# Design review: a minibinder for a bacterial peptidyl-prolyl cis-trans isomerase

Target sequence: MRKAIQAACGVLAVMIGAACAEGEPEVMTTDSGLEYQMLREGDGASPTMNDEVVVHYRGTLTDGSQFDASYDRGEPNTFPVDGVIPGFGEALQLMSVGGHIRVTIPSELAYGEEGAGEVIGPNETLIFEIELLEIIEGG

Starting binder sequence: DKEEKYKIYKKFYKKYQRYFFFLFIKLLKKNPNNSSLIELIKKILNKIHRIIKKILKKIFKKWLKQ

All structures and binding effects described here were predicted by a computational model, and none was measured in a laboratory.

## Around the target's Pro80 and Asn77

Round 1 made the change F20M in the starting binder's first helix, and predicted binding was far weaker. The phenylalanine ring had rested on the target's Pro80 and Gly83, whereas methionine only grazed Gly83. A salt bridge from binder Lys42 to target Glu75 also disappeared. In this background, a flat ring may have been needed to cover the proline. The starting sequence remained the working design.

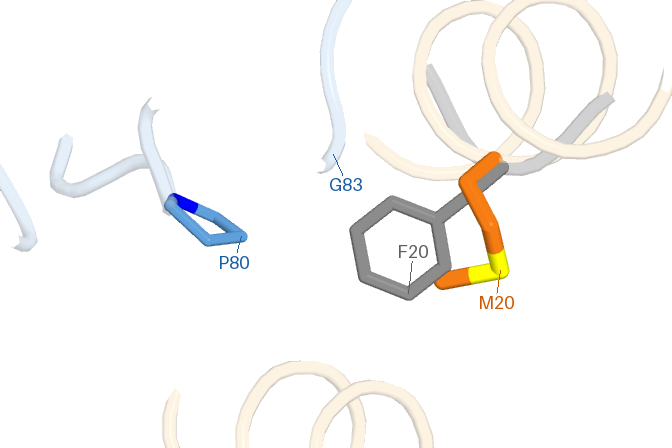
F20M beside target Pro80 and Gly83, with the old side chain in gray, the new one in orange and target residues in blue. The close-ups each come from a single predicted structure, whose polar contacts are dashed; the description keeps to bonds found in a majority of the models.

Round 2 introduced N46I in the second helix and was superior by the score. Asparagine had scarcely reached target Glu52, Thr78 and Pro80, while isoleucine settled against Glu52 and Pro80. A branched, nonpolar side chain probably fitted this strand surface more closely. N46I entered the working design.

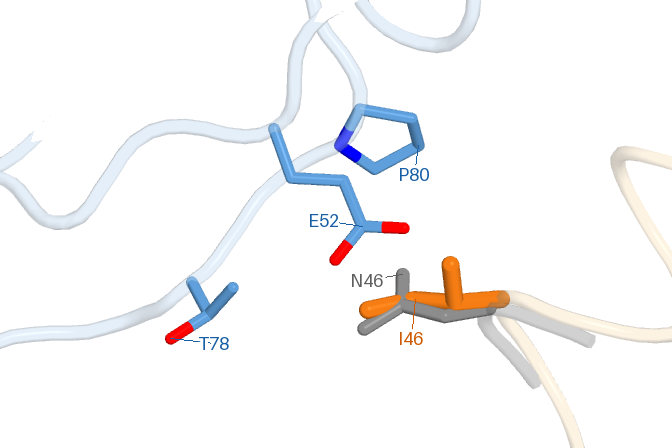
N46I with target Glu52, Thr78 and Pro80.

Round 3 tried L28Q, near the end of the first helix, and proved far inferior by the score. Glutamine gained a hydrogen bond to target Asn77 but gave up leucine's contact with target Phe79, and the binder's Lys42 lost its salt bridge. The new bond apparently could not replace nonpolar packing on the aromatic ring, and leucine stayed.

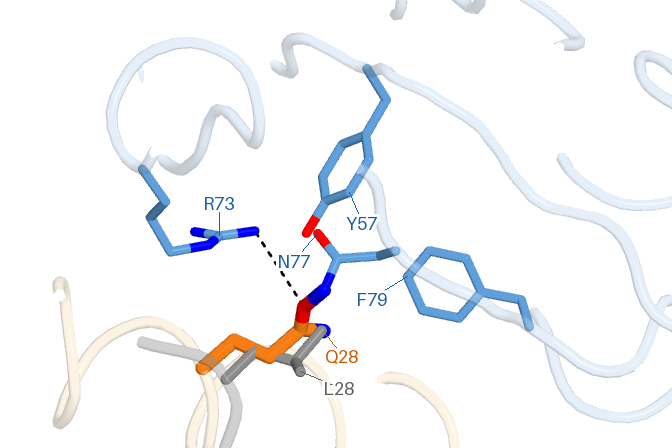
L28Q among target Tyr57, Arg73, Asn77 and Phe79.

With Y13F in round 4, predicted binding was essentially unchanged. This first-helix tyrosine had hydrogen-bonded to the backbone of target Asp82, which phenylalanine, lacking the hydroxyl, merely brushed. The bond seemed dispensable, but the change was not adopted.

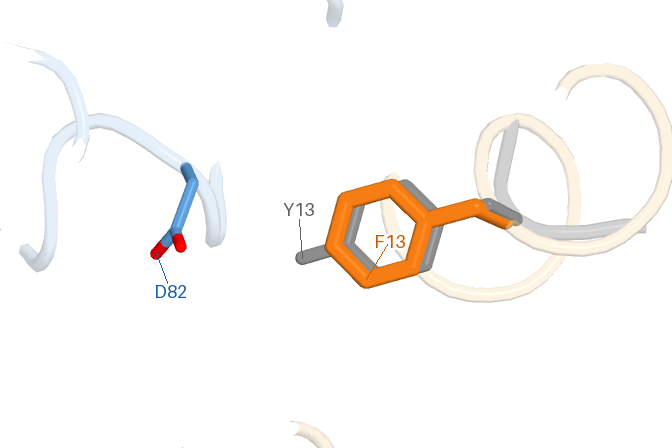
Y13F next to target Asp82.

Round 5 repeated F20M, now alongside binder Ile46, and predicted binding was weaker. Methionine again failed to reach target Pro80, and Ile46 lost its hold on that proline too. Binder Phe24 picked up a contact there, evidently without compensating, so Phe20 was retained.

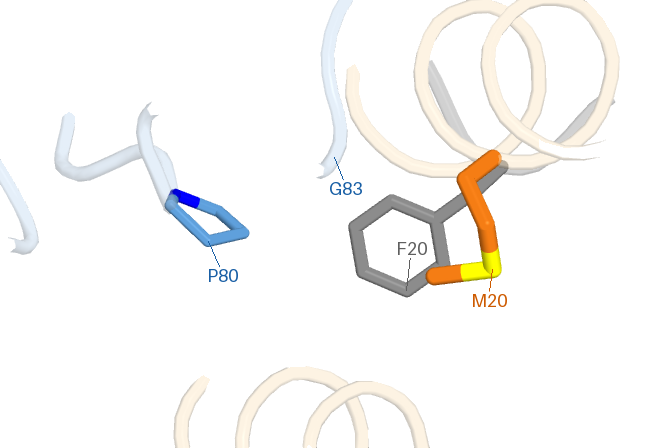
F20M with target Pro80 and Gly83.

In round 6, K42Q gave stronger predicted binding. Lysine in the second helix had formed a salt bridge with Glu75 in a target loop. Glutamine instead lay along the adjoining target strand, touching Asn77 and Thr78 and hydrogen-bonding to Asn77 and the Thr78 backbone. An amide can both donate and accept hydrogen bonds, which probably suited this strand. Binder Ser35 also gained a hydrogen bond to Glu75 as binder Asn34 lost one. K42Q was carried forward.

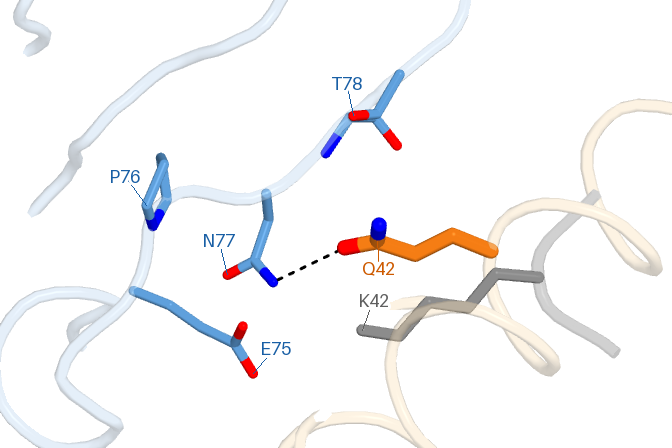
K42Q alongside target Glu75, Pro76, Asn77 and Thr78.

Round 7 applied F20M to the updated working design and came out about level by the score. Methionine still made only a glancing contact with target Gly83, while the backbone of binder Phe22 gained a hydrogen bond to target Tyr111. The anchoring from binder Gln42 may have made the ring's loss easier to absorb. The working design kept phenylalanine.

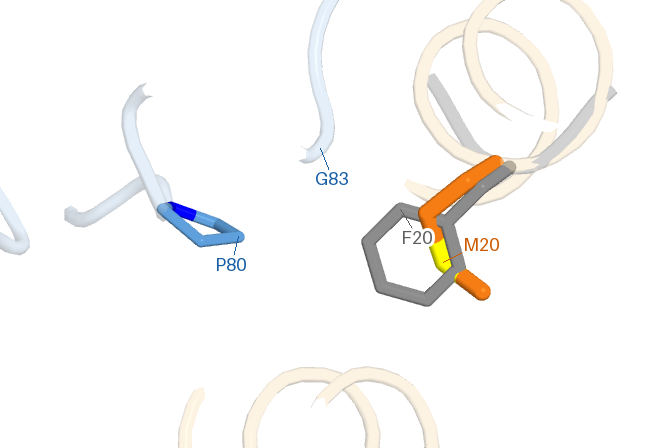
F20M near target Pro80 and Gly83.

## The target's Phe79 and the acidic residues Glu52 and Asp82

Round 8 combined Y13F/I25T/P32A, and the result was superior by the score. Binder Thr25 met target Phe79, where isoleucine had leaned on target Asp68. In the loop between the binder's helices, Ala32 sat against target Arg73, which proline had hardly reached. Binder Phe13 gave up the bond to the target's Asp82 backbone. Y13F had been neutral earlier, which hinted that the benefit lay with the other changes, but neither was tested alone. All three joined the working design.

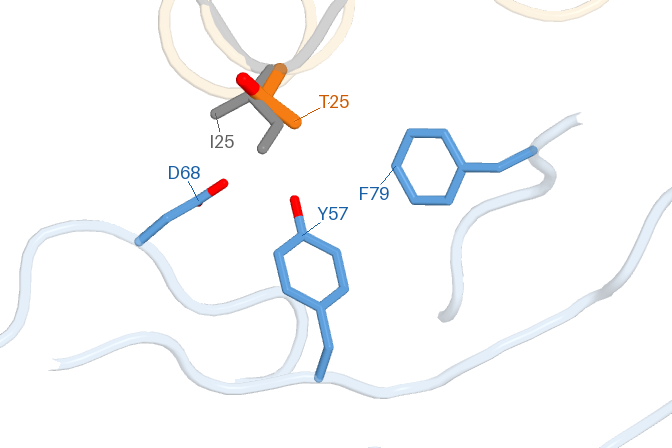
I25T among target Tyr57, Asp68 and Phe79.

F13Y/R18E/L28Q, in round 9, left predicted binding far weaker. Binder Tyr13 recovered its bond to target Asp82, but Glu18 in the first helix lacked arginine's hydrogen bonds to the backbone of target Glu108 and Ala110. Binder Gln28 bonded to target Asn77 while losing Arg73 and Phe79. L28Q was a likely contributor, given its effect alone in round 3. The set was discarded.

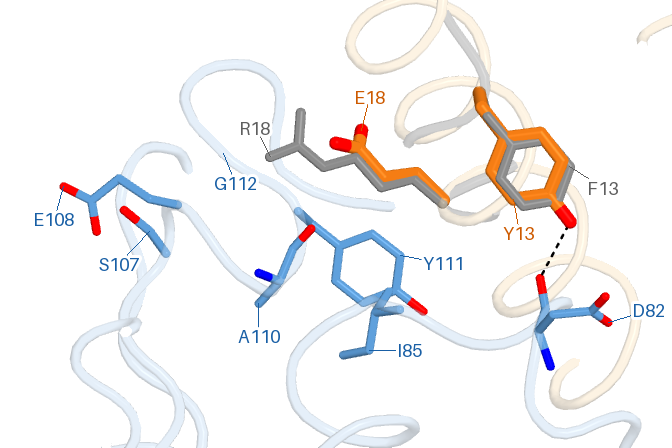
R18E and F13Y with target residues including Asp82, Glu108, Ala110 and Tyr111.

Round 10 tested R50Y in the second helix, with no appreciable difference by the score. Tyrosine replaced arginine's salt bridge to target Glu52 with a hydrogen bond and close packing against the same residue. A positive charge therefore seemed optional here, although arginine stayed.

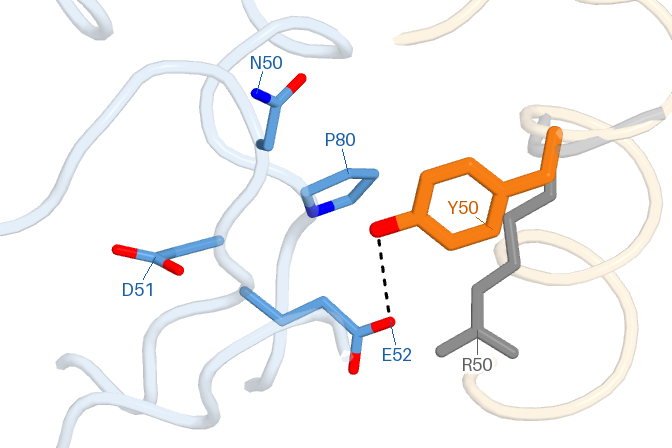
R50Y beside target Asn50, Asp51, Glu52 and Pro80.

Round 11 brought F13Y/L28K/I46F and was inferior by the score. Binder Tyr13 regained its backbone bond, and binder Phe46 added target Phe79 to the contacts isoleucine had made. Binder Lys28, like glutamine before it, bonded to target Asn77 but left Arg73 and Phe79. This again fitted a preference for leucine, though the bulkier residue at position 46 could also have contributed. None of the changes was kept.

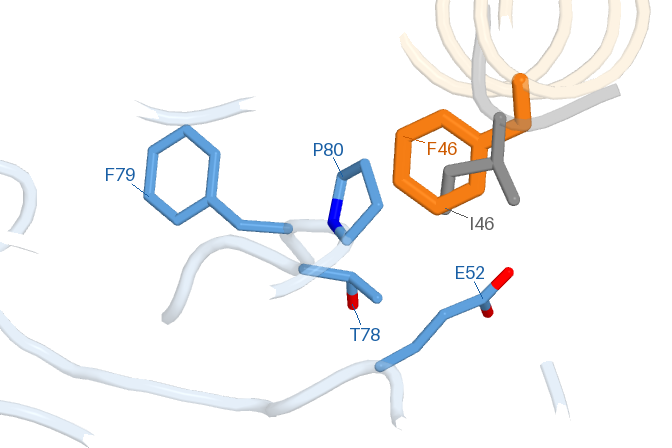
I46F with target Glu52, Thr78, Phe79 and Pro80.

## Around the target's Tyr111

Round 12 made R18E alone, and predicted binding held roughly steady. Glutamate kept contact with target Tyr111, but lost the backbone bonds to target Glu108 and Ala110 and sat near the like-charged target Glu114. Binder Lys14 also lost its salt bridge to Glu108. The contacts did not explain this tolerance, which nonetheless pointed further toward L28Q in round 9. Arginine was retained.

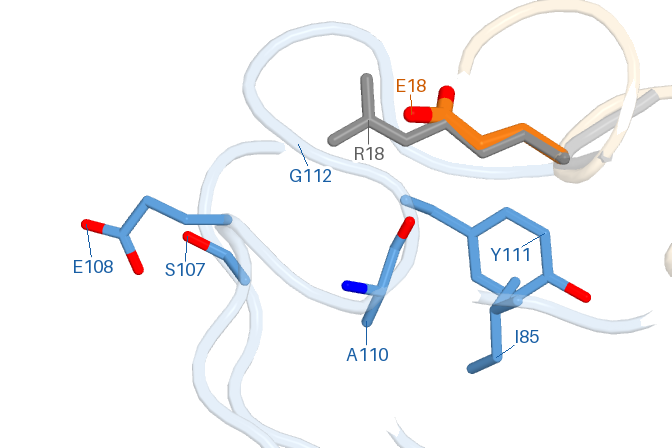
R18E among target residues including Glu108, Ala110 and Tyr111.

F22I followed in round 13 and was comparable to the working design by the score. From the first helix, isoleucine still reached target Tyr111 and Ala116, though no longer Gly117. A smaller nonpolar side chain appeared sufficient for this patch, but the change was not carried forward.

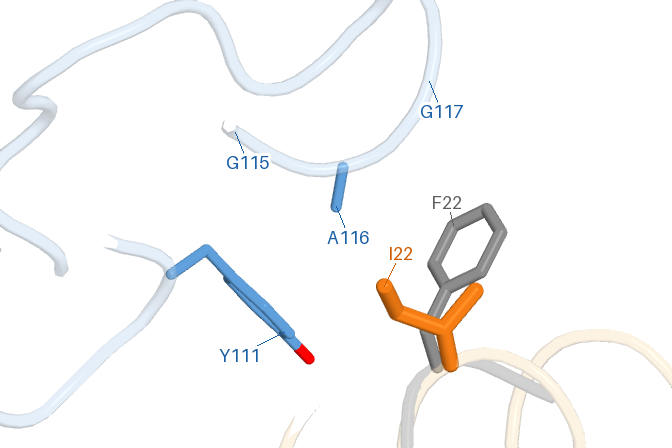
F22I beside target Tyr111, Gly115, Ala116 and Gly117.

## Along the target from Glu75 to Gly83

In round 14, Q17W/S35G/I38S made predicted binding much weaker. Binder Trp17 preserved glutamine's bond to the target's Asp82 backbone and added packing with target Met49 and Asp82. At the start of the second helix, however, Gly35 and Ser38 gave up a hydrogen bond and close packing with target Glu75, and binder Gln42 let go of target Asn77. The smaller side chains may have loosened this end of the helix, although a cost from tryptophan could not be excluded. The set was dropped.

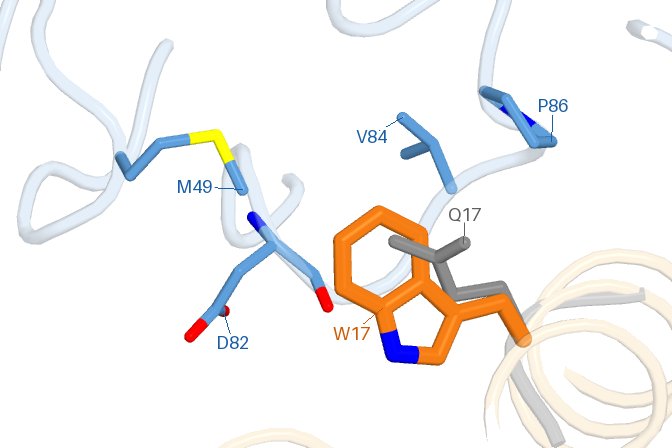
Q17W with target Met49, Asp82, Val84 and Pro86.

Round 15 tried F13Y/K15H/K53I, and predicted binding stayed about the same. Binder position 15 had no lasting target contact with either side chain. Binder Ile53 lost lysine's salt bridge to target Asp82, but binder Arg50 formed one and Tyr13 bonded to the Asp82 backbone again. These shifts may have offset one another, and the working design stood.

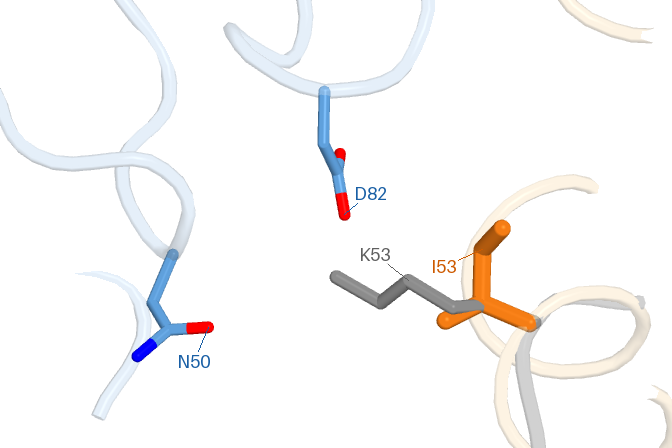
K53I near target Asn50 and Asp82.

The first-helix changes Q17Y/R18N/F20L of round 16 were far inferior by the score. Binder Tyr17 touched target Asp82 without glutamine's backbone bond. Binder Asn18 kept the bond to target Ala110 but not to Glu108, and binder Leu20 met target Gly83 but not Pro80. Positions 18 and 20 had each tolerated another substitution, so the cost may have come from position 17 or from the accumulated losses. Nothing was adopted.

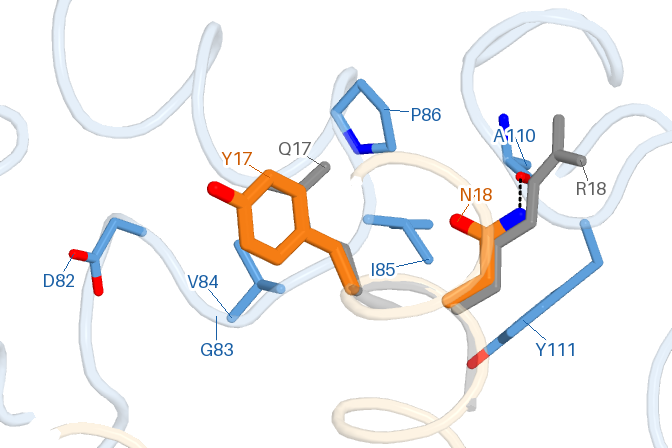
R18N and Q17Y with target residues including Asp82, Pro86, Ala110 and Tyr111.

Round 17 introduced F20N/F24V/H49R, with far weaker predicted binding. Binder Asn20 traded ring packing on target Pro80 and Gly83 for a bond to the Gly83 backbone. Binder Val24 still touched target Phe79, and binder Arg49 stayed on Pro80 while forming a salt bridge with target Asp82. Removing both phenylalanines plausibly thinned the nonpolar core, but no single change could be blamed, and all were set aside.

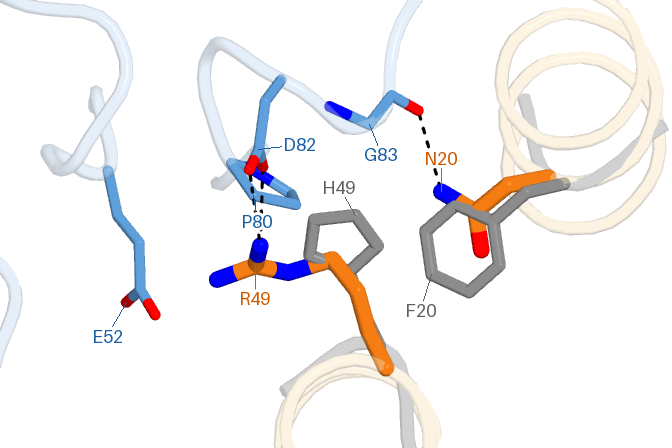
H49R and F20N beside target Glu52, Pro80, Asp82 and Gly83.

Round 18 made the reversion Q42K, which was far inferior by the score. Lysine only skimmed target Asn77, losing glutamine's bonds and packing along the strand. Binder Leu28 and Ala32 also came away from target Arg73, and binder Ser35 lost its bond to target Glu75. Together with round 6, this suggested that glutamine steadied that whole end of the binder, and it was kept.

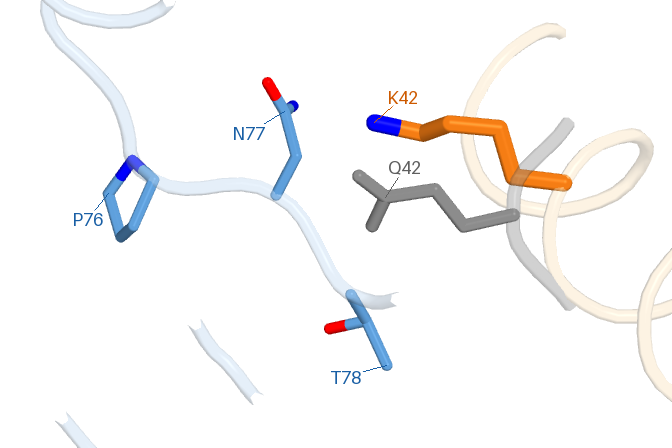
Q42K alongside target Pro76, Asn77 and Thr78.

## The whole interface

The best design overall was that of round 8. It carried Y13F/I25T/P32A/K42Q/N46I, had a confidently predicted interface and was far superior to the start by the score.

Final binder sequence: DKEEKYKIYKKFFKKYQRYFFFLFTKLLKKNANNSSLIELIQKILIKIHRIIKKILKKIFKKWLKQ

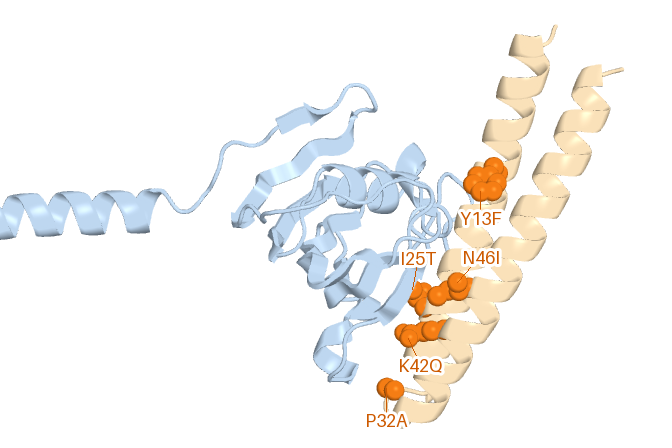
The final complex, with the target in pale blue, the binder in pale orange and side chains that differ from the start as orange spheres.

The predictions favored a nonpolar first-helix face over the target's Phe79 and Pro80, with leucine at binder position 28 and, depending on the background, phenylalanine at 20. Binder Phe21, never varied, lay against target Phe79, Val84, Ile85 and Phe88, and binder Phe24 and Thr25 also covered Phe79. On the second helix, the clearest preferences were glutamine at 42, bonding to target Asn77 and Thr78, and isoleucine at 46, against target Glu52 and Pro80. Binder Thr25 and Ala32 were supported only as part of a group, while positions 13, 18, 22 and 50 each tolerated a substitution.

The predictions argued against polar side chains at binder position 28 and lysine at 42. Less certainly, since the evidence came from combined changes, they also disfavored shrinking the binder residues facing target Glu75 or removing the rings at positions 20 and 24 together.